Q: The target is a DUF1330 domain-containing protein from Anaerofustis, with this sequence: MSYYFIVNIYLKEKSKPEEYKDYIDLVKPIVEKYGGEYLVRTDEITYLTDDYTPDRIIIIRFKDIHSLNKCFDSKEYKQIENKRTGFVRSEAVVIGGSDENM

The starting design is an 81-residue minibinder: SRAEREAERILRELERARERVRSPEIRELMRAIHDFYAARIARLARQGDDERIAQAVQELEQFFAILLEEEREEQEAARQQ

Backbone model:
């Protein structure tokens, strides 16, 4: 059963996207080391409702929950995450499956 | 500047440390992180921002310390079969 990490990103200072981009690019190899696969990382978003307006959406697939937990509990990930909070507000969920388990 | 020269020295030292890492996954992550910070330091040097250069070097050193410890742990686990 695959697990998906979905993140909505809201830039705190929209005039400085380069600093955030640098930190995003640094986290990518860390995620990949733990088996995460970026399915989506985009700022090309069409808003279909007025109350859901993230600046960027990231979707990462992991083969299992253990790989996902190892990634986000790792010291190297926490090293970057703590530095990023000055530039963005984020909302995240982990969802299970892409199959008919329901 | 002094911060630039120190950064260059540390970058070379860390690259040599990375070359001695046996785990392909750790070595590749160290390479990606090293290249990221080398590019960032070059940009900061063009801006003359010595304080941020020093901060970038400290961040890179912290990452390498974490990953070298992970390498030691993997080597110990591999010997205990």

Where do they meet?

A: On a helical face of the target, where hydrophobic L26, P29, I30 and I80 lie among acidic D22 and E76, basic K33, K75 and K83, and polar Q79. The binder's second helix lays L29, A32, I33, F36 and Y37 against it and pairs R43 with the target's D22. Its third helix contributes E59, Q62, F63, I66 and E70.

All structures and effects here are computed, from predicted complexes assessed at their interface, and none is measured. Each candidate mutates the reference, meaning the best binder so far, and is compared with it.

Q: What does L29V do, in the binder's second helix?

A: It ranks worse, so the starting design remains the reference. Leucine rests against the target's P29, I30 and K33, whereas valine reaches only K33. The shorter side chain probably leaves that hydrophobic patch uncovered.

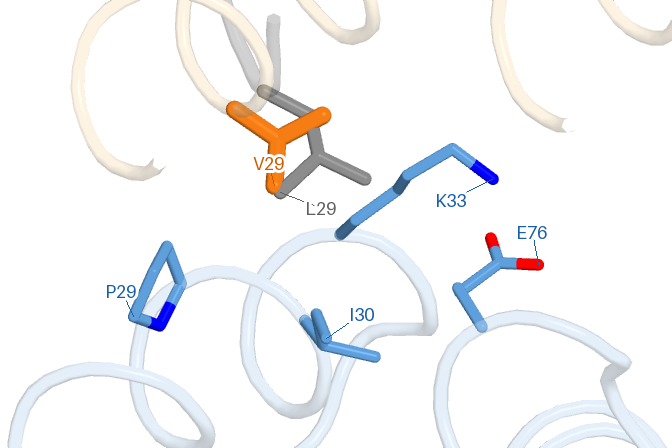
L29V beside target P29, I30, K33 and E76, with the old side chain gray, the new one orange and target residues blue. Throughout, dashed lines are the polar contacts of just the one model drawn; only those that persist from model to model count as bonds in the text.

Q: And F36H, further along that helix?

A: This candidate is predicted to bind more tightly and becomes the reference. Histidine keeps phenylalanine's contacts with target D22 and L26 and adds D25. Binder R40 comes up against D22, though also near the like-charged K83, while binder I33, R43 and E59 lose contacts. A ring seems to suit this spot, but with so much shifting, the gain is hard to assign to one interaction.

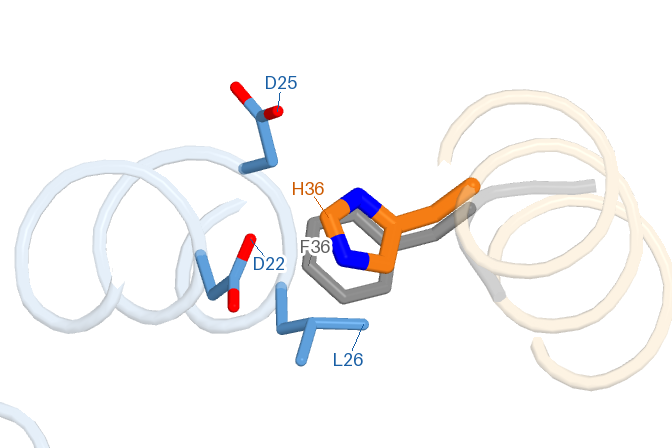
F36H with target D22, D25 and L26.

Q: What about R40K, one turn on?

A: It ranks better, and the reference now carries F36H+R40K. Both side chains form a salt bridge with the target's D22, but lysine no longer sits close to its K83. Keeping the attraction while easing that repulsion is the likely benefit.

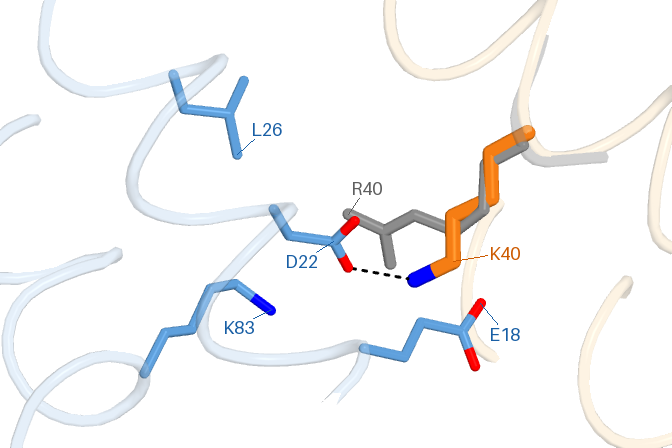
R40K with target E18, D22, L26 and K83.

Q: How does I66L+E70Y fare, in the third helix?

A: Far worse than the reference. Leucine at 66 stays on target K75 but exchanges Q79 for E76. Tyrosine at 70 hydrogen-bonds to target E76, removing an acid-acid repulsion but giving up the salt bridge to K33. Binder Q62 also loses its hydrogen bond to Q79, and binder L29 its contact with E76. The missing bridge may matter, but the two mutations cannot be judged separately.

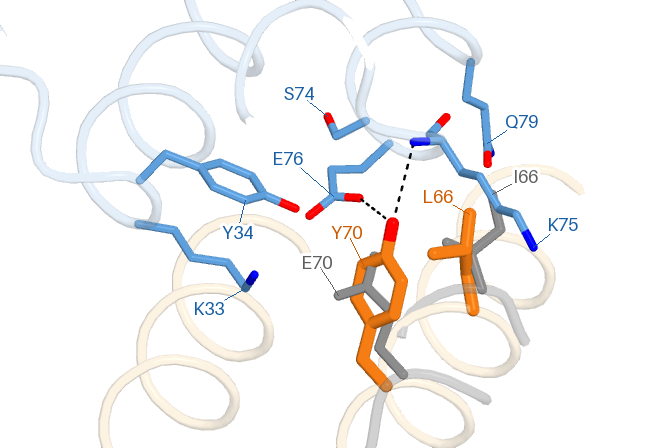
I66L+E70Y with target K33, Y34, S74, K75, E76 and Q79.

Q: What happens with H36F, now that the binder has K40?

A: The ranking is about the same, and H36 stays. In this reference histidine hydrogen-bonds to target D25. Phenylalanine cannot, yet it covers the same D22, D25 and L26, while binder F63 slips off target I30. The hydrogen bond therefore looks dispensable, and histidine's earlier advantage may depend on its neighbors.

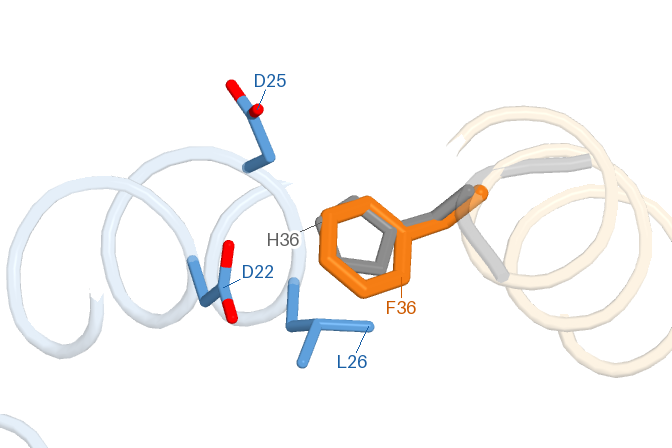
H36F with target D22, D25 and L26.

Q: And H36K?

A: Predicted binding is much weaker. Lysine touches target D25 and L26 but loses the D22 contact and the hydrogen bond, and binder F63 leaves target I30. New salt bridges from binder R43 to target E18 and D22 do not compensate. Even beside two acids, a flexible positive chain appears to be a poor substitute for a flat ring.

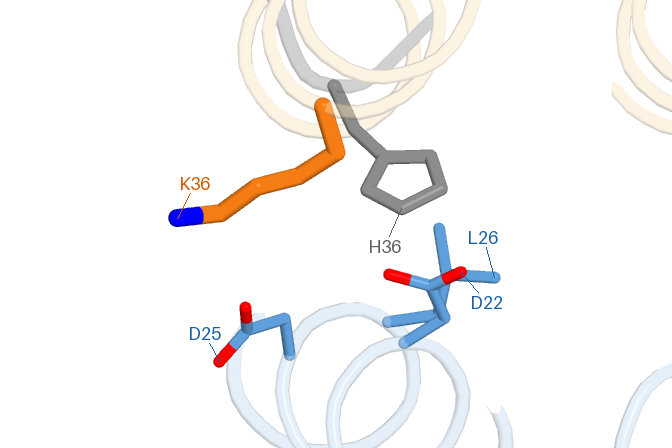
H36K with target D22, D25 and L26.

Q: What comes of E25Q+L67I, with one mutation in each of those helices?

A: It ranks far worse. In the reference, binder E25 only grazes target K33, and binder L67 only grazes target E76. The candidate has no reliably predicted placement on the target, so its contacts cannot explain the drop or show which mutation is responsible.

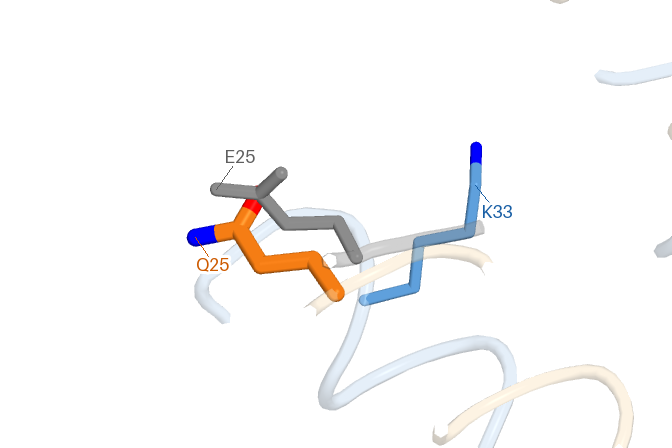
E25Q near target K33, with the candidate laid onto the earlier design's pose.

Q: Does Y37F, in the second helix, change anything?

A: It ranks about level, so the reference keeps Y37. Either ring lies against the target's L26, although binder F63 loses its contact with target I30. The tyrosine hydroxyl apparently adds little.

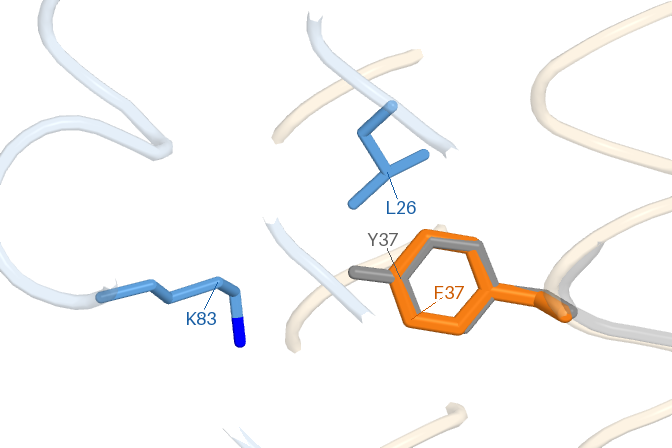
Y37F with target L26 and K83.

Q: Back at binder position 29, what does L29H do?

A: The candidate is predicted to bind more weakly. Leucine in this reference touches target P29, I30, K33 and E76. Histidine keeps all of them and adds a hydrogen bond to K33, while binder H36 loses its bond to target D25. Contact alone is evidently not enough, and a polar ring may suit the proline and isoleucine surfaces less well than leucine does.

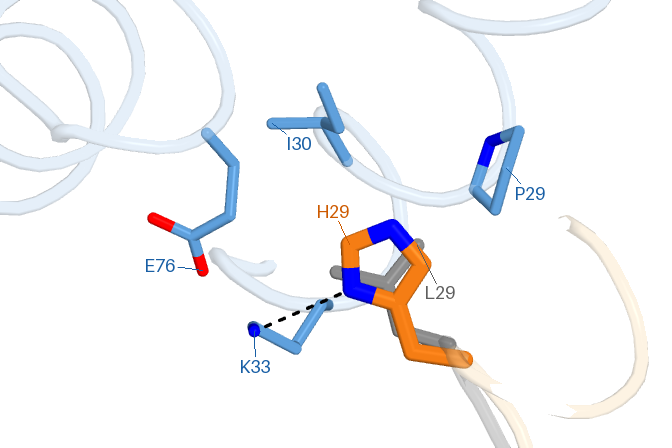
L29H with target P29, I30, K33 and E76.

Q: And an acid there, L29E?

A: That ranks far worse. Glutamate forms a salt bridge with target K33, but it abandons P29 and I30 and puts a negative charge near E76. The lost hydrophobic cover and the added repulsion probably outweigh the bridge.

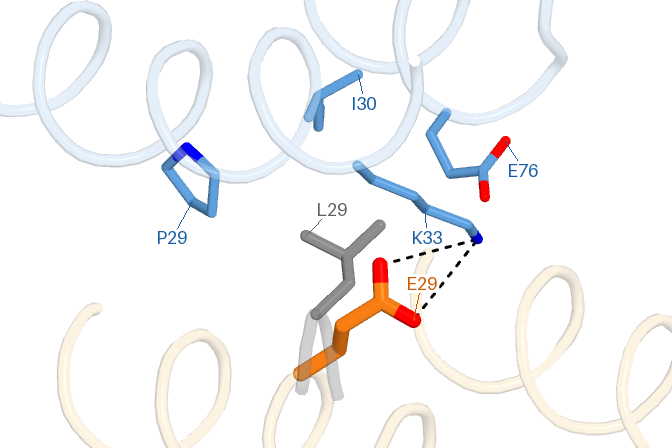
L29E with target P29, I30, K33 and E76.

Q: What about A32V, a turn along the second helix?

A: Weaker binding is predicted. Valine meets target P29 just as alanine does and gains no new partner. Meanwhile binder L29 loses target E76, and binder H36 loses its hydrogen bond to target D25. The extra bulk may nudge the helix out of place.

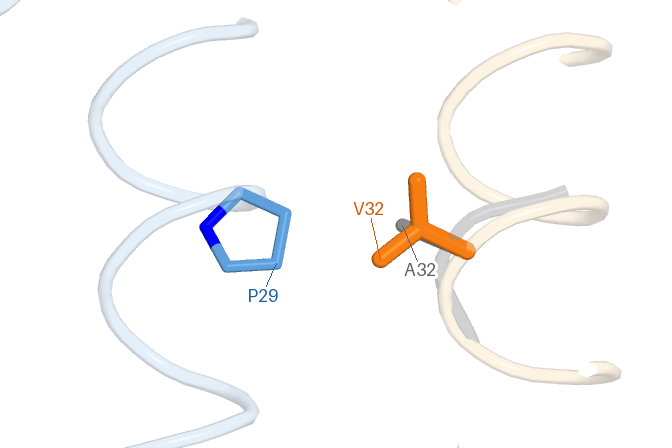
A32V with target P29.

Q: How does H36L+L67Y compare?

A: It falls far below the reference. Leucine at 36 keeps target D25 and L26 but loses D22 and the hydrogen bond. Tyrosine at 67 turns a marginal contact with target E76 into packing and a hydrogen bond. Binder R43, E59 and I66 gain contacts too, but binder L29 leaves target I30 and E76, and A32 leaves target P29. Either mutation could be behind this apparent loosening at the hydrophobic patch.

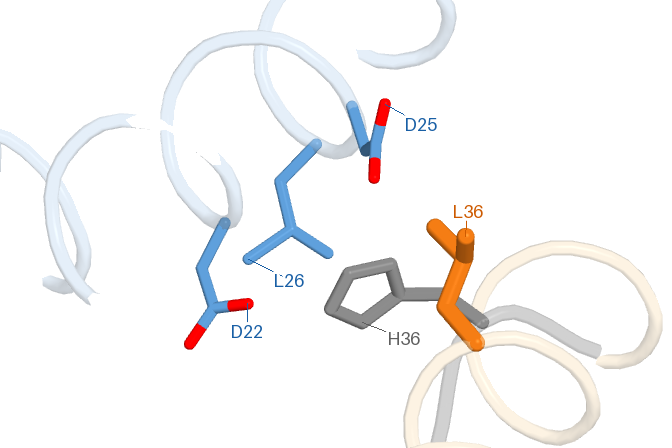
H36L with target D22, D25 and L26.

Q: What does E25A+F63L do, across the second and third helices?

A: It is predicted to bind more tightly, and both mutations enter the reference. Alanine at 25, like glutamate, hardly meets target K33. Leucine at 63 keeps target E76, Q79 and I80 while giving up L26 and I30, and binder I66 gains target E76. A smaller residue at 63 might let the third helix settle better, and alanine favors helices, but neither mutation is tested alone.

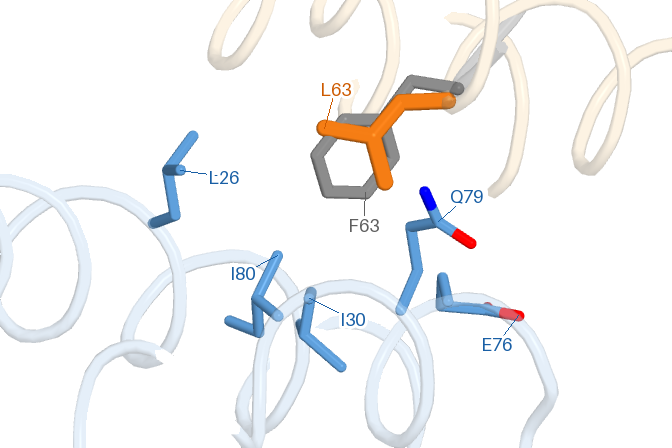
F63L with target L26, I30, E76, Q79 and I80.

Q: On that reference, what about L29Q?

A: Much weaker binding is predicted. Glutamine keeps target I30 and K33 and hydrogen-bonds to K33, but loses P29 and E76. Binder K40 also ends up near the like-charged target K83. As with histidine and glutamate, a polar link to K33 does not seem to replace leucine's hydrophobic fit.

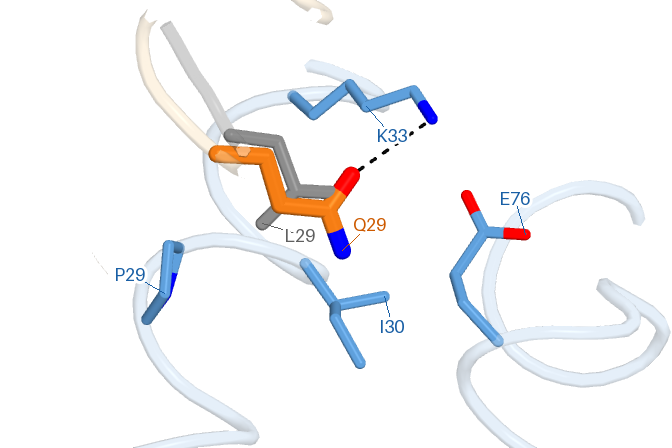
L29Q with target P29, I30, K33 and E76.

Q: And H36R+E59M, in the second and third helices?

A: The pair ranks far worse. In the reference, H36 now hydrogen-bonds to both target D22 and D25, while binder E59 bridges to target K83 despite lying near the acidic D22. The mutations remove a ring and a salt-bridging acid together. However, the prediction cannot place this candidate with confidence, so the cause remains open.

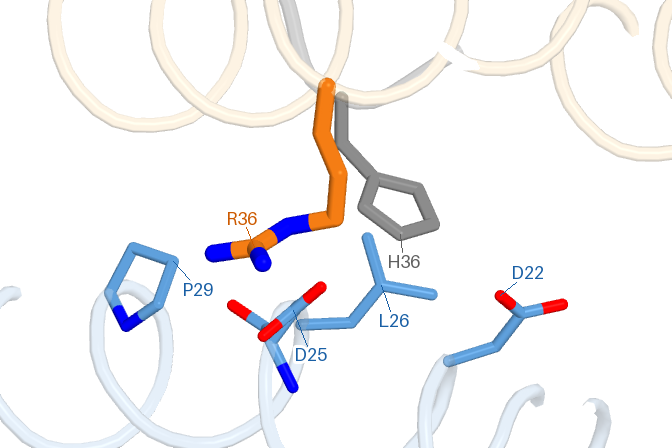
H36R near target D22, D25, L26 and P29, with the candidate laid onto the earlier design's pose.

Q: What does H36K do in this newer background?

A: It ranks worse, though by less than before. Lysine lies along target D25, L26 and P29, losing the D22 contact and the hydrogen bonds. Binder K40 gains a salt bridge to target E19, and R43 one to D22. Binder E59 moves away from D22 and trades its bridge with K83 for a hydrogen bond to target Y23. Again, extra charge pairs nearby seem not to make up for the ring.

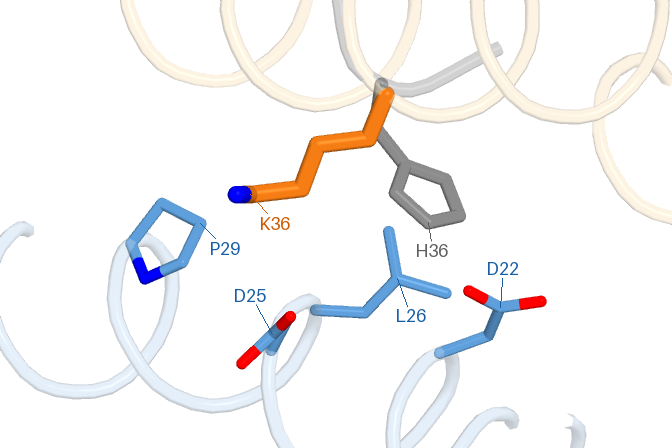
H36K with target D22, D25, L26 and P29.

Q: And E71D, in the third helix?

A: The ranking is essentially unchanged, and E71 stays. Neither acid makes a lasting contact with the target, so shortening the side chain plausibly leaves the interface alone.

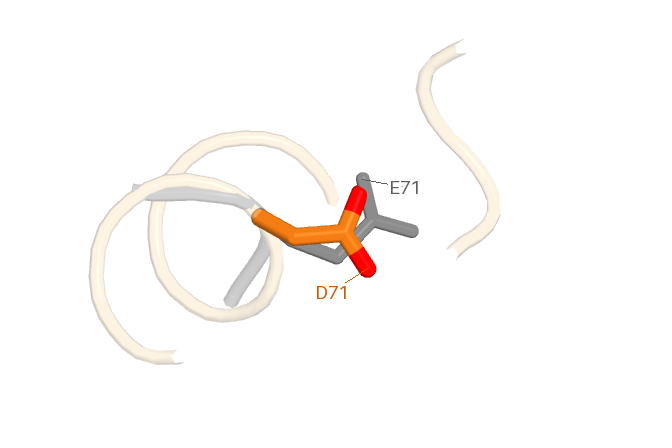
E71D, with no target residue close enough to be drawn.

Q: Which design comes out best overall?

A: The one carrying E25A+F36H+R40K+F63L, which ranks far better than the start and has a confidently predicted interface: SRAEREAERILRELERARERVRSPAIRELMRAIHDHYAAKIARLARQGDDERIAQAVQELEQLFAILLEEEREEQEAARQQ

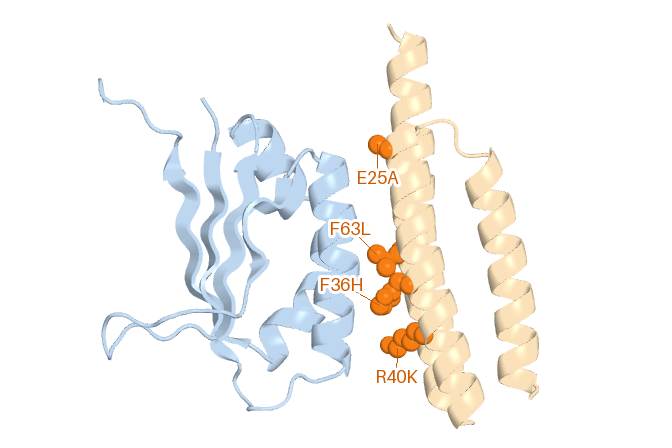
The whole final complex, with the target pale blue, the binder pale orange and side chains that differ from the start as orange spheres.

Q: What does this target want from a binder?

A: The predictions favor hydrophobic cover over the target's L26, P29 and I30, bordered by well-placed charges. At binder position 29 they prefer leucine to the shorter or more polar residues tried, and at 32 alanine to valine. Position 36 favors a ring lying across target D22, D25 and L26, with histidine and phenylalanine about equal once K40 is present. Binder I33 and Y37 also cover L26, and phenylalanine serves about as well at 37.

At binder position 40, lysine is favored over arginine, apparently because it pairs with target D22 with less crowding of K83. The best design also bridges binder R43 to target E18, E59 to K83 and E70 to K33, and hydrogen-bonds Q62 to Q79. Binder L63, I66 and L67 lie along the target's stretch from K75 to I80. These contacts are less firmly established as requirements, since none of those positions is mutated alone, and L63 is supported only together with A25.

The predictions argue against lysine at 36, extra bulk at 32, and trading the hydrophobic fit at 29 for a hydrogen bond or salt bridge.